The target was the co-chaperone DjlA N-terminal domain-containing protein from Litorimonas cladophorae, possibly a single domain of it. The site lay toward its C-terminal end, across helices and adjoining loops, and the binder was a 63-residue helical miniprotein. Every structure and binding outcome described here came from computation, not experiment.

Target sequence: MKNADTDNVMRAVAHILAVTVLLDRRQKDQEMIEFCHSVMTINQRLRPGVILPRKTILSWYEAEREKIAIALANDTDDTFKTQALEKIRDPELRRSVLASIFAICICDYEFQDEEAAFIKIALNIWKSGMPSLDEMTLIAG

Starting binder: DERRDKFLEKIAEIIGKYSDEAGEEAKEAIKVYRESKGSDIIFKIVTIILLMLLLKVLYNNIQ

A model of the two together, with the target as the first chain:
């Protein structure tokens, strides 16, 4: 059954994906839709049968967004981004999160240097979390 | 549309910051999209190619 560890894992996932949305300081409606979809999709995989409503995700995001944005503005040595990524340890989950990062980054057709840099940091920390070709096909479609 | 073209060009630009060779490959793939006159299918294929190139060059540049 579910326990506090899976709640903490989902919060870590949502945190990383919120970082992704806030990287360029321009939050767009398409990014928020993709963010919510990604969190819900990963939750279905991690916690089958546990419902995570879109409104719960959005309420969490609105409560956290300013704190994350401030942390990102001060993250000149990438410590904040690195610590966020290190909270995910499972290789399969890392792969799913990386695919979601890509999906958020490209959903509005505005891919930025900051997003590429964040993906590079994730690749360096995770090493074995690269998305499959099938996942890249879904991200592009 | 022009938004799709701009998106692909931006990805190629970023790729080129990590590898001149990969950047040129990305630009060649974009030419295929442009010759398709905005084909949805070709856009998706070229996007996948560019994202895989990006992933490759980022992975090769891990410090």
């Amino acid at each position: 059954m579910k326990n506090a560890d899976t709640d903490n894992v989902m919060r870590a996932v949502a945190h990383i994906l919120a970082v992704t949305v806030l990287l360029d300081r321009r939050q767009k409606d398409q990014e928020m839709i993709e963010f919510c979809h990604s969190v819900m999709t990963i939750n279905q995989r991690l916690r089958p049968g546990v419902i995570l409503p879109r409104k719960t995700i959005l309420s969490w995001y609105e409560a956290e967004r300013e704190k994350i944005a401030i942390a990102l503005a001060n993250d000149t040595d990438d410590t904040f981004k690195t610590q966020a990524l290190e909270k995910i340890r499972d290789p399969e989950l890392r792969r799913s999160v990386l695919a979601s990062i890509f999906a958020i980054c490209i959903c509005d057709y505005e891919f930025q240097d900051e997003e590429a840099a964040f993906i590079k940091i994730a690749l360096n920390i995770w090493k074995s979390g690269m998305p499959s070709l099938d996942e890249m096909t879904l991200i592009a479609g | 549309d022009e938004r799709r073209d701009k998106f692909l060009e931006k990805i190629a630009e970023i790729i080129g910051k990590y590898s001149d060779e990969a950047g040129e490959e990305a630009k060649e793939a974009i030419k295929v999209y442009r010759e398709s006159k905005g084909s949805d299918i070709i856009f998706k294929i070229v996007t996948i190619i560019l994202l895989m190139l990006l992933l490759k060059v980022l992975y090769n540049n891990i410090q």

Residues 1 to 63 below are the binder's, and all higher numbers belong to the target. Initially, binder helix 1 ran along the target loop from Asp108 to Gln112, while helix 3 covered a largely hydrophobic surface including Phe102, Ile106, Leu123 and Met136. Each variant was made from, and compared with, the best design so far, called the parent sequence.

The mutation p.Ile11Leu was predicted to be advantageous. Both side chains rested against the target's Phe111, so the contacts did not explain the gain, although leucine generally suits a helix better than β-branched isoleucine. The variant became the parent sequence.

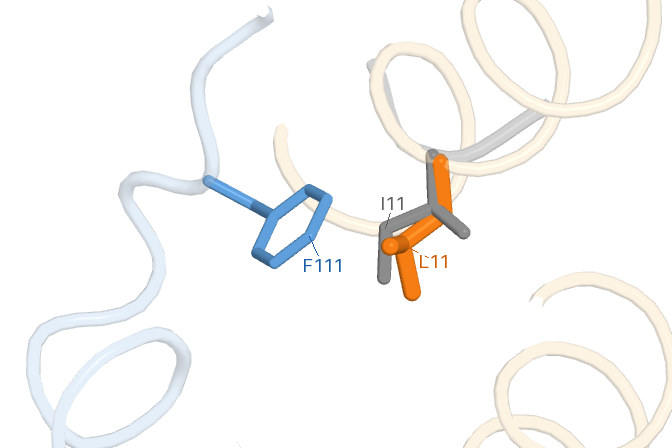
p.Ile11Leu beside target Phe111, with the old side chain gray, the new one orange and target residues blue. Only one of the repeated predictions is pictured each time, with dashes for its possible hydrogen bonds; only those that persist from model to model count as bonds in the text.

In helix 3, p.Ile48Ala gave a predicted gain and was carried forward. Isoleucine had touched Met136, Thr137 and Ala140, while alanine kept Met136 and Thr137. A smaller side chain may have let the helices settle together more comfortably.

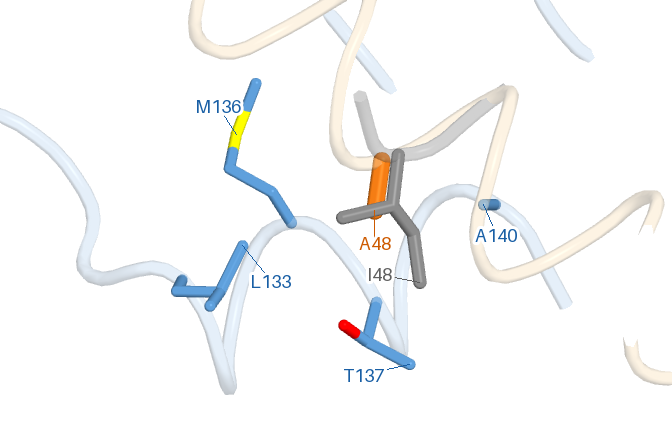
p.Ile48Ala with target Leu133, Met136, Thr137 and Ala140.

Back in helix 1, p.Tyr18Met was predicted to be severely damaging and was discarded. Tyrosine had only grazed Ala116 and Lys120, but methionine made no lasting contact, and Ile14 lost Gln112. Such small changes hardly explained the loss; the ring may have helped support the binder's own fold.

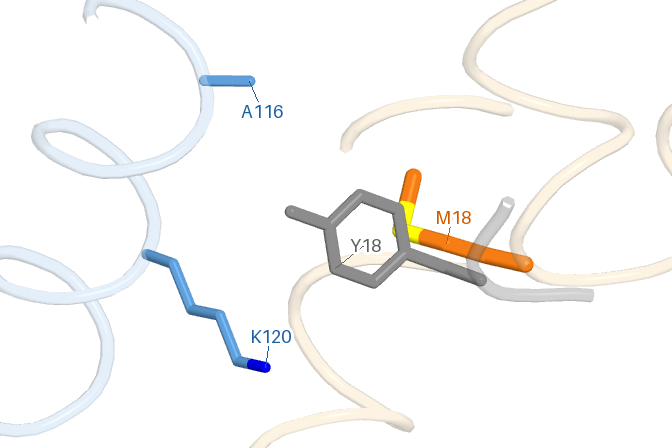
p.Tyr18Met with target Ala116 and Lys120.

The combination p.Lys10Arg + p.Arg34Lys + p.Leu55Gln + p.Tyr59Trp was predicted to stabilize the complex. Where lysine had brushed the loop, Arg10 formed a hydrogen bond to the Phe111 backbone and a salt bridge with Asp113. Gln55 gave up leucine's contacts with Phe102 and Leu123, kept Met130, reached Met136 and hydrogen-bonded to the Pro131 backbone. The larger ring of Trp59 added Leu123 and Met130 to the existing Lys127 contact, while position 34 stayed off the interface. No mutation could be credited individually, and all four entered the parent sequence.

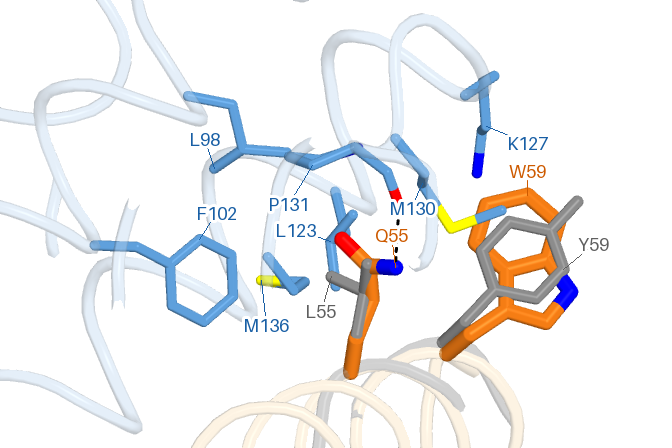
p.Leu55Gln and p.Tyr59Trp with target residues including Leu123, Lys127, Met130 and Pro131.

For p.Phe7Val + p.Leu54Tyr + p.Leu58Ile, the predicted loss was large, and the binder could not be placed reliably. In the parent sequence, which was retained, Phe7 lay against Ile106 and Tyr109, Leu54 against Phe111, and Leu58 against Ile119 and Lys120. Shrinking, enlarging or rebranching these side chains could each have spoiled the fit.

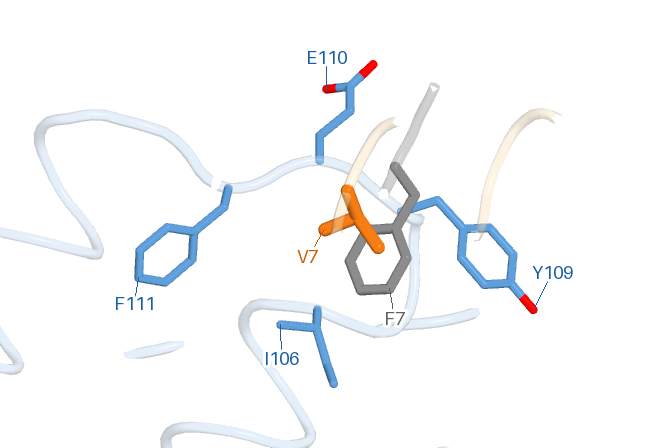
p.Phe7Val with target Ile106, Tyr109, Glu110 and Phe111.

The variant p.Leu50Asn + p.Val57Ala + p.Asn61Ala was predicted to be beneficial and became the parent sequence. Positions 50 and 57 had no stable target contact before or after, and Ala61 only skimmed Lys120, which asparagine had leaned on. Elsewhere, Tyr18 settled onto Ala116 and Leu58 reached Leu123, while Gln55 lost Met136 and Trp59 lost Met130. The benefit was probably indirect, perhaps from alanine's preference for helices.

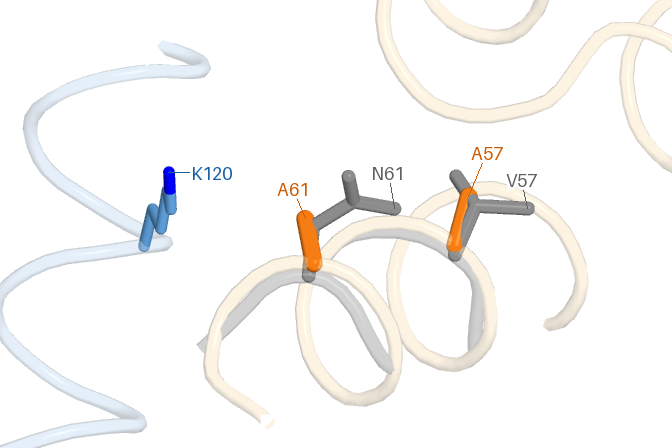
p.Asn61Ala and p.Val57Ala with target Lys120.

Together, p.Tyr18Ser + p.Leu51Gln + p.Leu58Phe were predicted to be highly deleterious, leaving no dependable binding geometry. Tyr18 had covered Ala116, Leu51 had sat among Phe102, Ile106 and Met136, and Leu58 had spanned Ile119, Lys120 and Leu123. Polar replacements at the first two positions and a bulky ring at the third could all have disturbed this packing. The set was dropped.

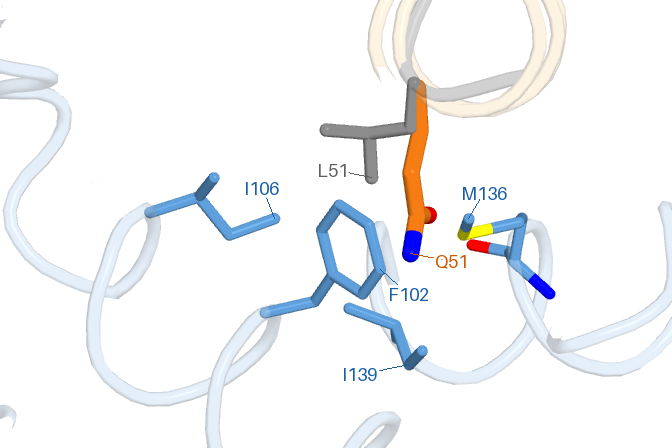
p.Leu51Gln, overlaid on the parent sequence's pose, with target Phe102, Ile106, Met136 and Ile139.

On its own, p.Leu51Ile was predicted to destabilize the complex and was not kept. Isoleucine still reached Phe102, Ile106 and Met136, but Met52 lost Ser132 and Met136, and Tyr18 lost Ala116. Branching closer to the backbone may have shifted the helix, suggesting that shape mattered here as well as hydrophobicity.

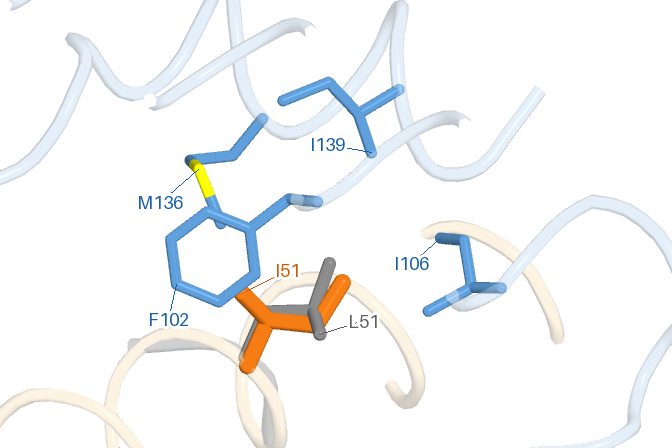
p.Leu51Ile with target Phe102, Ile106, Met136 and Ile139.

At the same position, p.Leu51Gln alone brought a large predicted loss. Of leucine's partners, glutamine kept only Phe102. Leu54 and Gln55 picked up that ring too, but the contacts of Tyr18 with Ala116, Ala48 with Thr137 and Met52 with Ser132 disappeared. Placing an amide among nonpolar side chains was probably costly, and may account for much of the earlier triple variant's predicted loss. Leu51 stayed.

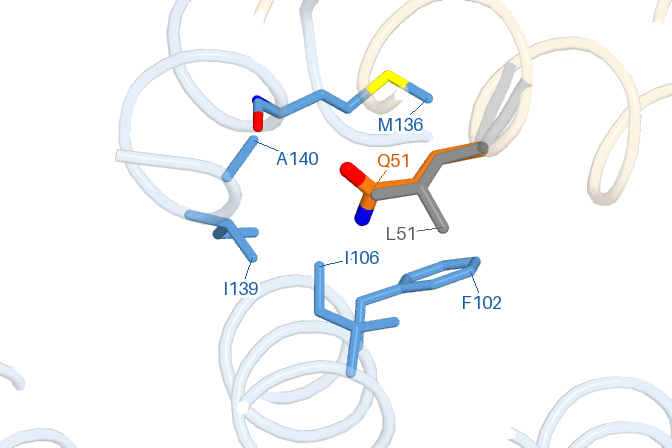
p.Leu51Gln with target Phe102, Ile106, Met136, Ile139 and Ala140.

The mutation p.Leu54Met was predicted to be neutral. Methionine lay against Phe111 as leucine had, suggesting that a flexible hydrophobic side chain of similar size could do the same job. Without a gain, the parent sequence stood.

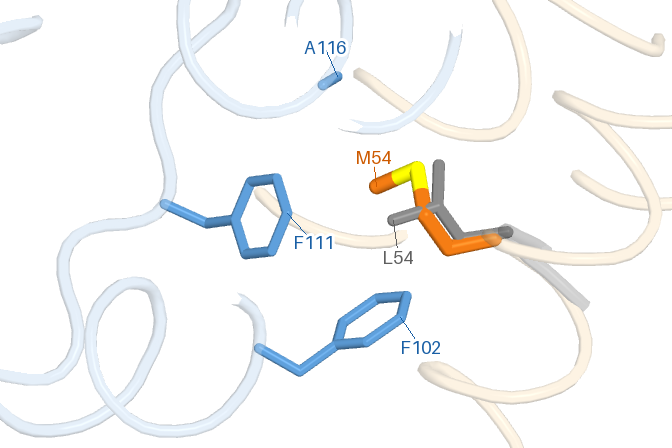
p.Leu54Met with target Phe102, Phe111 and Ala116.

Near the binder's N-terminus, p.Arg3Gln was predicted to be tolerated, with essentially no change. Glutamine kept the contact with Tyr109 but lacked arginine's hydrogen bond to the Asp108 backbone, so that bond apparently contributed little. Arg3 was retained.

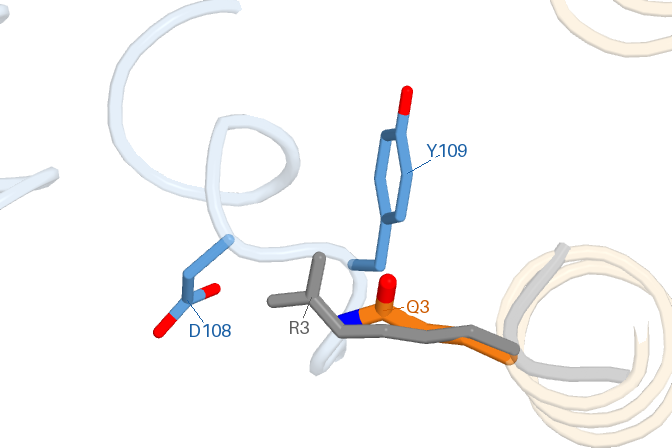
p.Arg3Gln with target Asp108 and Tyr109.

The set p.Lys44Leu + p.Ala48His + p.Leu51Ile + p.Trp59Glu was predicted to destabilize the complex greatly and was rejected. Leu44 kept Ala140 but lost Gly141, His48 kept Met136 but lost Thr137, and Ile51 held leucine's partners. Glu59 merely brushed Leu123 and Ser128, whereas tryptophan had covered Leu123 and Lys127. Met52 traded Ser132 for Met130, Thr47 left Ala140 and Tyr18 left Ala116. Since p.Leu51Ile alone had cost less, crowding at 48 or losing the ring at 59 plausibly added to the damage.

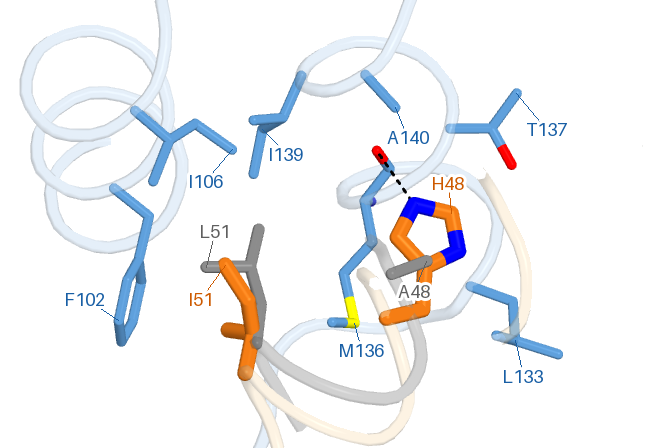
p.Leu51Ile and p.Ala48His with target residues including Phe102, Ile106, Met136 and Thr137.

With p.Phe7Met + p.Lys44Ala + p.Ala48Tyr + p.Leu54Phe came a steep predicted loss. Met7 preserved the Ile106 and Tyr109 contacts, and Phe54 extended beyond Phe111 to Ala116 and Ile119. Tyr48 lost Thr137 but spread across Met130, Ser132, Leu133, Met136 and Leu138, hydrogen-bonding to the Pro131 backbone. Ala44 met Leu138 and Ile139 in place of Ala140 and Gly141, and Met52 and Gln55 also changed partners. The bulky tyrosine may have displaced the target's C-terminal segment, so new contacts need not mean a better fit. None of these mutations was kept.

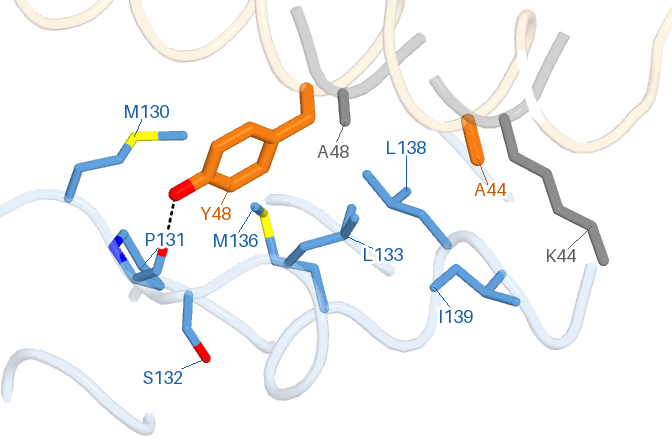
p.Ala48Tyr and p.Lys44Ala with target residues including Pro131, Leu133, Met136, Leu138 and Ile139.

In helix 1, p.Phe7Tyr + p.Arg10His + p.Ile14Leu was predicted to be very damaging, and no trustworthy placement emerged. Phe7 had contacted Ile106 and Tyr109, and Ile14 had contacted Phe111 and Gln112. Arg10 by then only grazed Phe111, so the added hydroxyl at 7 or the altered branching at 14 seemed likelier causes. The parent sequence was unchanged.

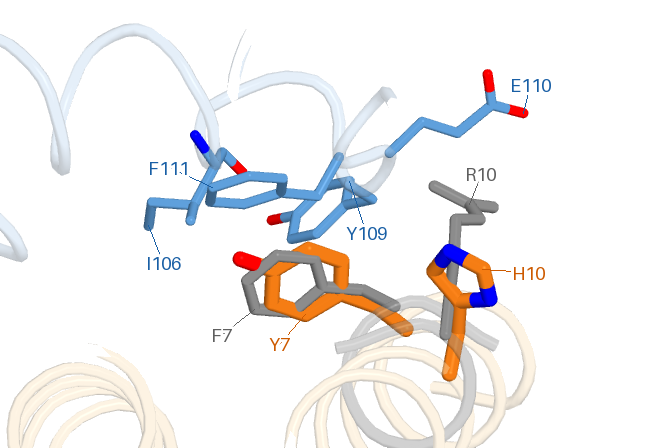
p.Phe7Tyr and p.Arg10His with target Ile106, Tyr109, Glu110 and Phe111.

The variant p.Arg3Ala + p.Ile14Asn + p.Leu58Glu + p.Trp59Asp was predicted to be strongly deleterious and was set aside, its position on the target uncertain. It removed the arginine beside Tyr109, made Phe111's neighbor at 14 polar, and put acids where Leu58 and Trp59 had covered Ile119 and Leu123. Nearby Lys120 and Lys127 apparently could not compensate for the lost nonpolar surface.

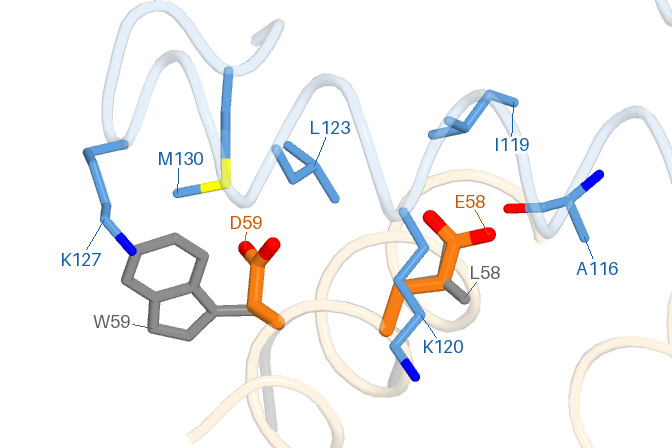
p.Leu58Glu and p.Trp59Asp, overlaid on the parent sequence's pose, with target residues including Ile119, Lys120, Leu123 and Lys127.

Combining p.Arg4His + p.Lys17Thr + p.Leu51Phe produced a major predicted loss. His4 held Tyr109 more loosely than arginine, and Thr17 lost the salt bridge to Asp113. Phe51 added Phe111 to leucine's partners, but Gln55 lost its bond to Pro131 and Tyr18 left Ala116. Both the missing charge and crowding at 51 may have contributed, and the variant was discarded.

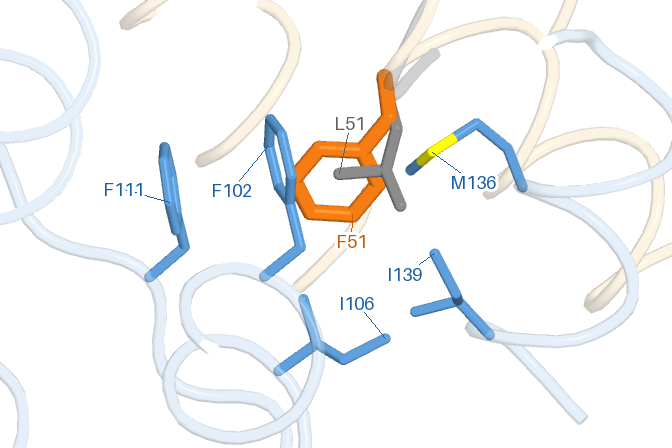
p.Leu51Phe with target Phe102, Ile106, Phe111, Met136 and Ile139.

The best design therefore carried p.Lys10Arg + p.Ile11Leu + p.Arg34Lys + p.Ile48Ala + p.Leu50Asn + p.Leu55Gln + p.Val57Ala + p.Tyr59Trp + p.Asn61Ala. It was predicted to bind far better than the starting binder, with a confidently modelled interface.

Final binder: DERRDKFLERLAEIIGKYSDEAGEEAKEAIKVYKESKGSDIIFKIVTAINLMLLQKALWNAIQ

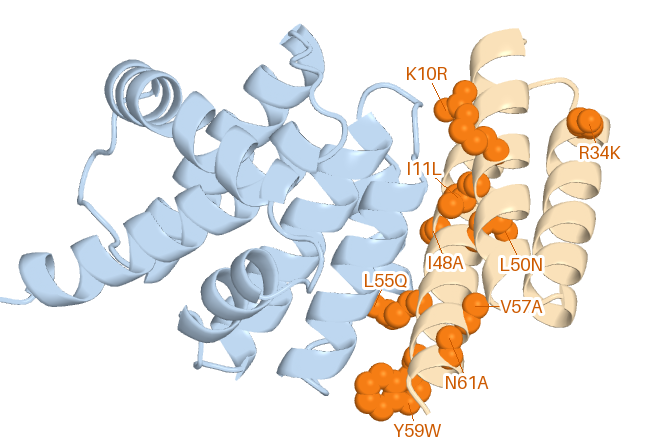
The final complex, with the target pale blue, the binder pale orange and side chains that differ from the start as orange spheres.

For this target, the predictions favored a closely fitted hydrophobic center. Single mutations supported leucine at 51 against Phe102, Ile106 and Met136, small alanine at 48 beside Met136 and Thr137, and tyrosine at 18 near Ala116. Against Phe111 they favored leucine at 11 and either leucine or methionine at 54, while position 3 accepted arginine or glutamine.

Evidence from combined mutations was less direct. It favored keeping Phe7 against Ile106 and Tyr109, Ile14 against Phe111, and Leu58 and Trp59 around Leu123, with Lys17 pairing with Asp113 and Gln55 bonding to the Pro131 backbone. The predictions argued against polar or β-branched residues at 51 and, more tentatively, against bulky rings at 48 or 51 and acids at 58 and 59.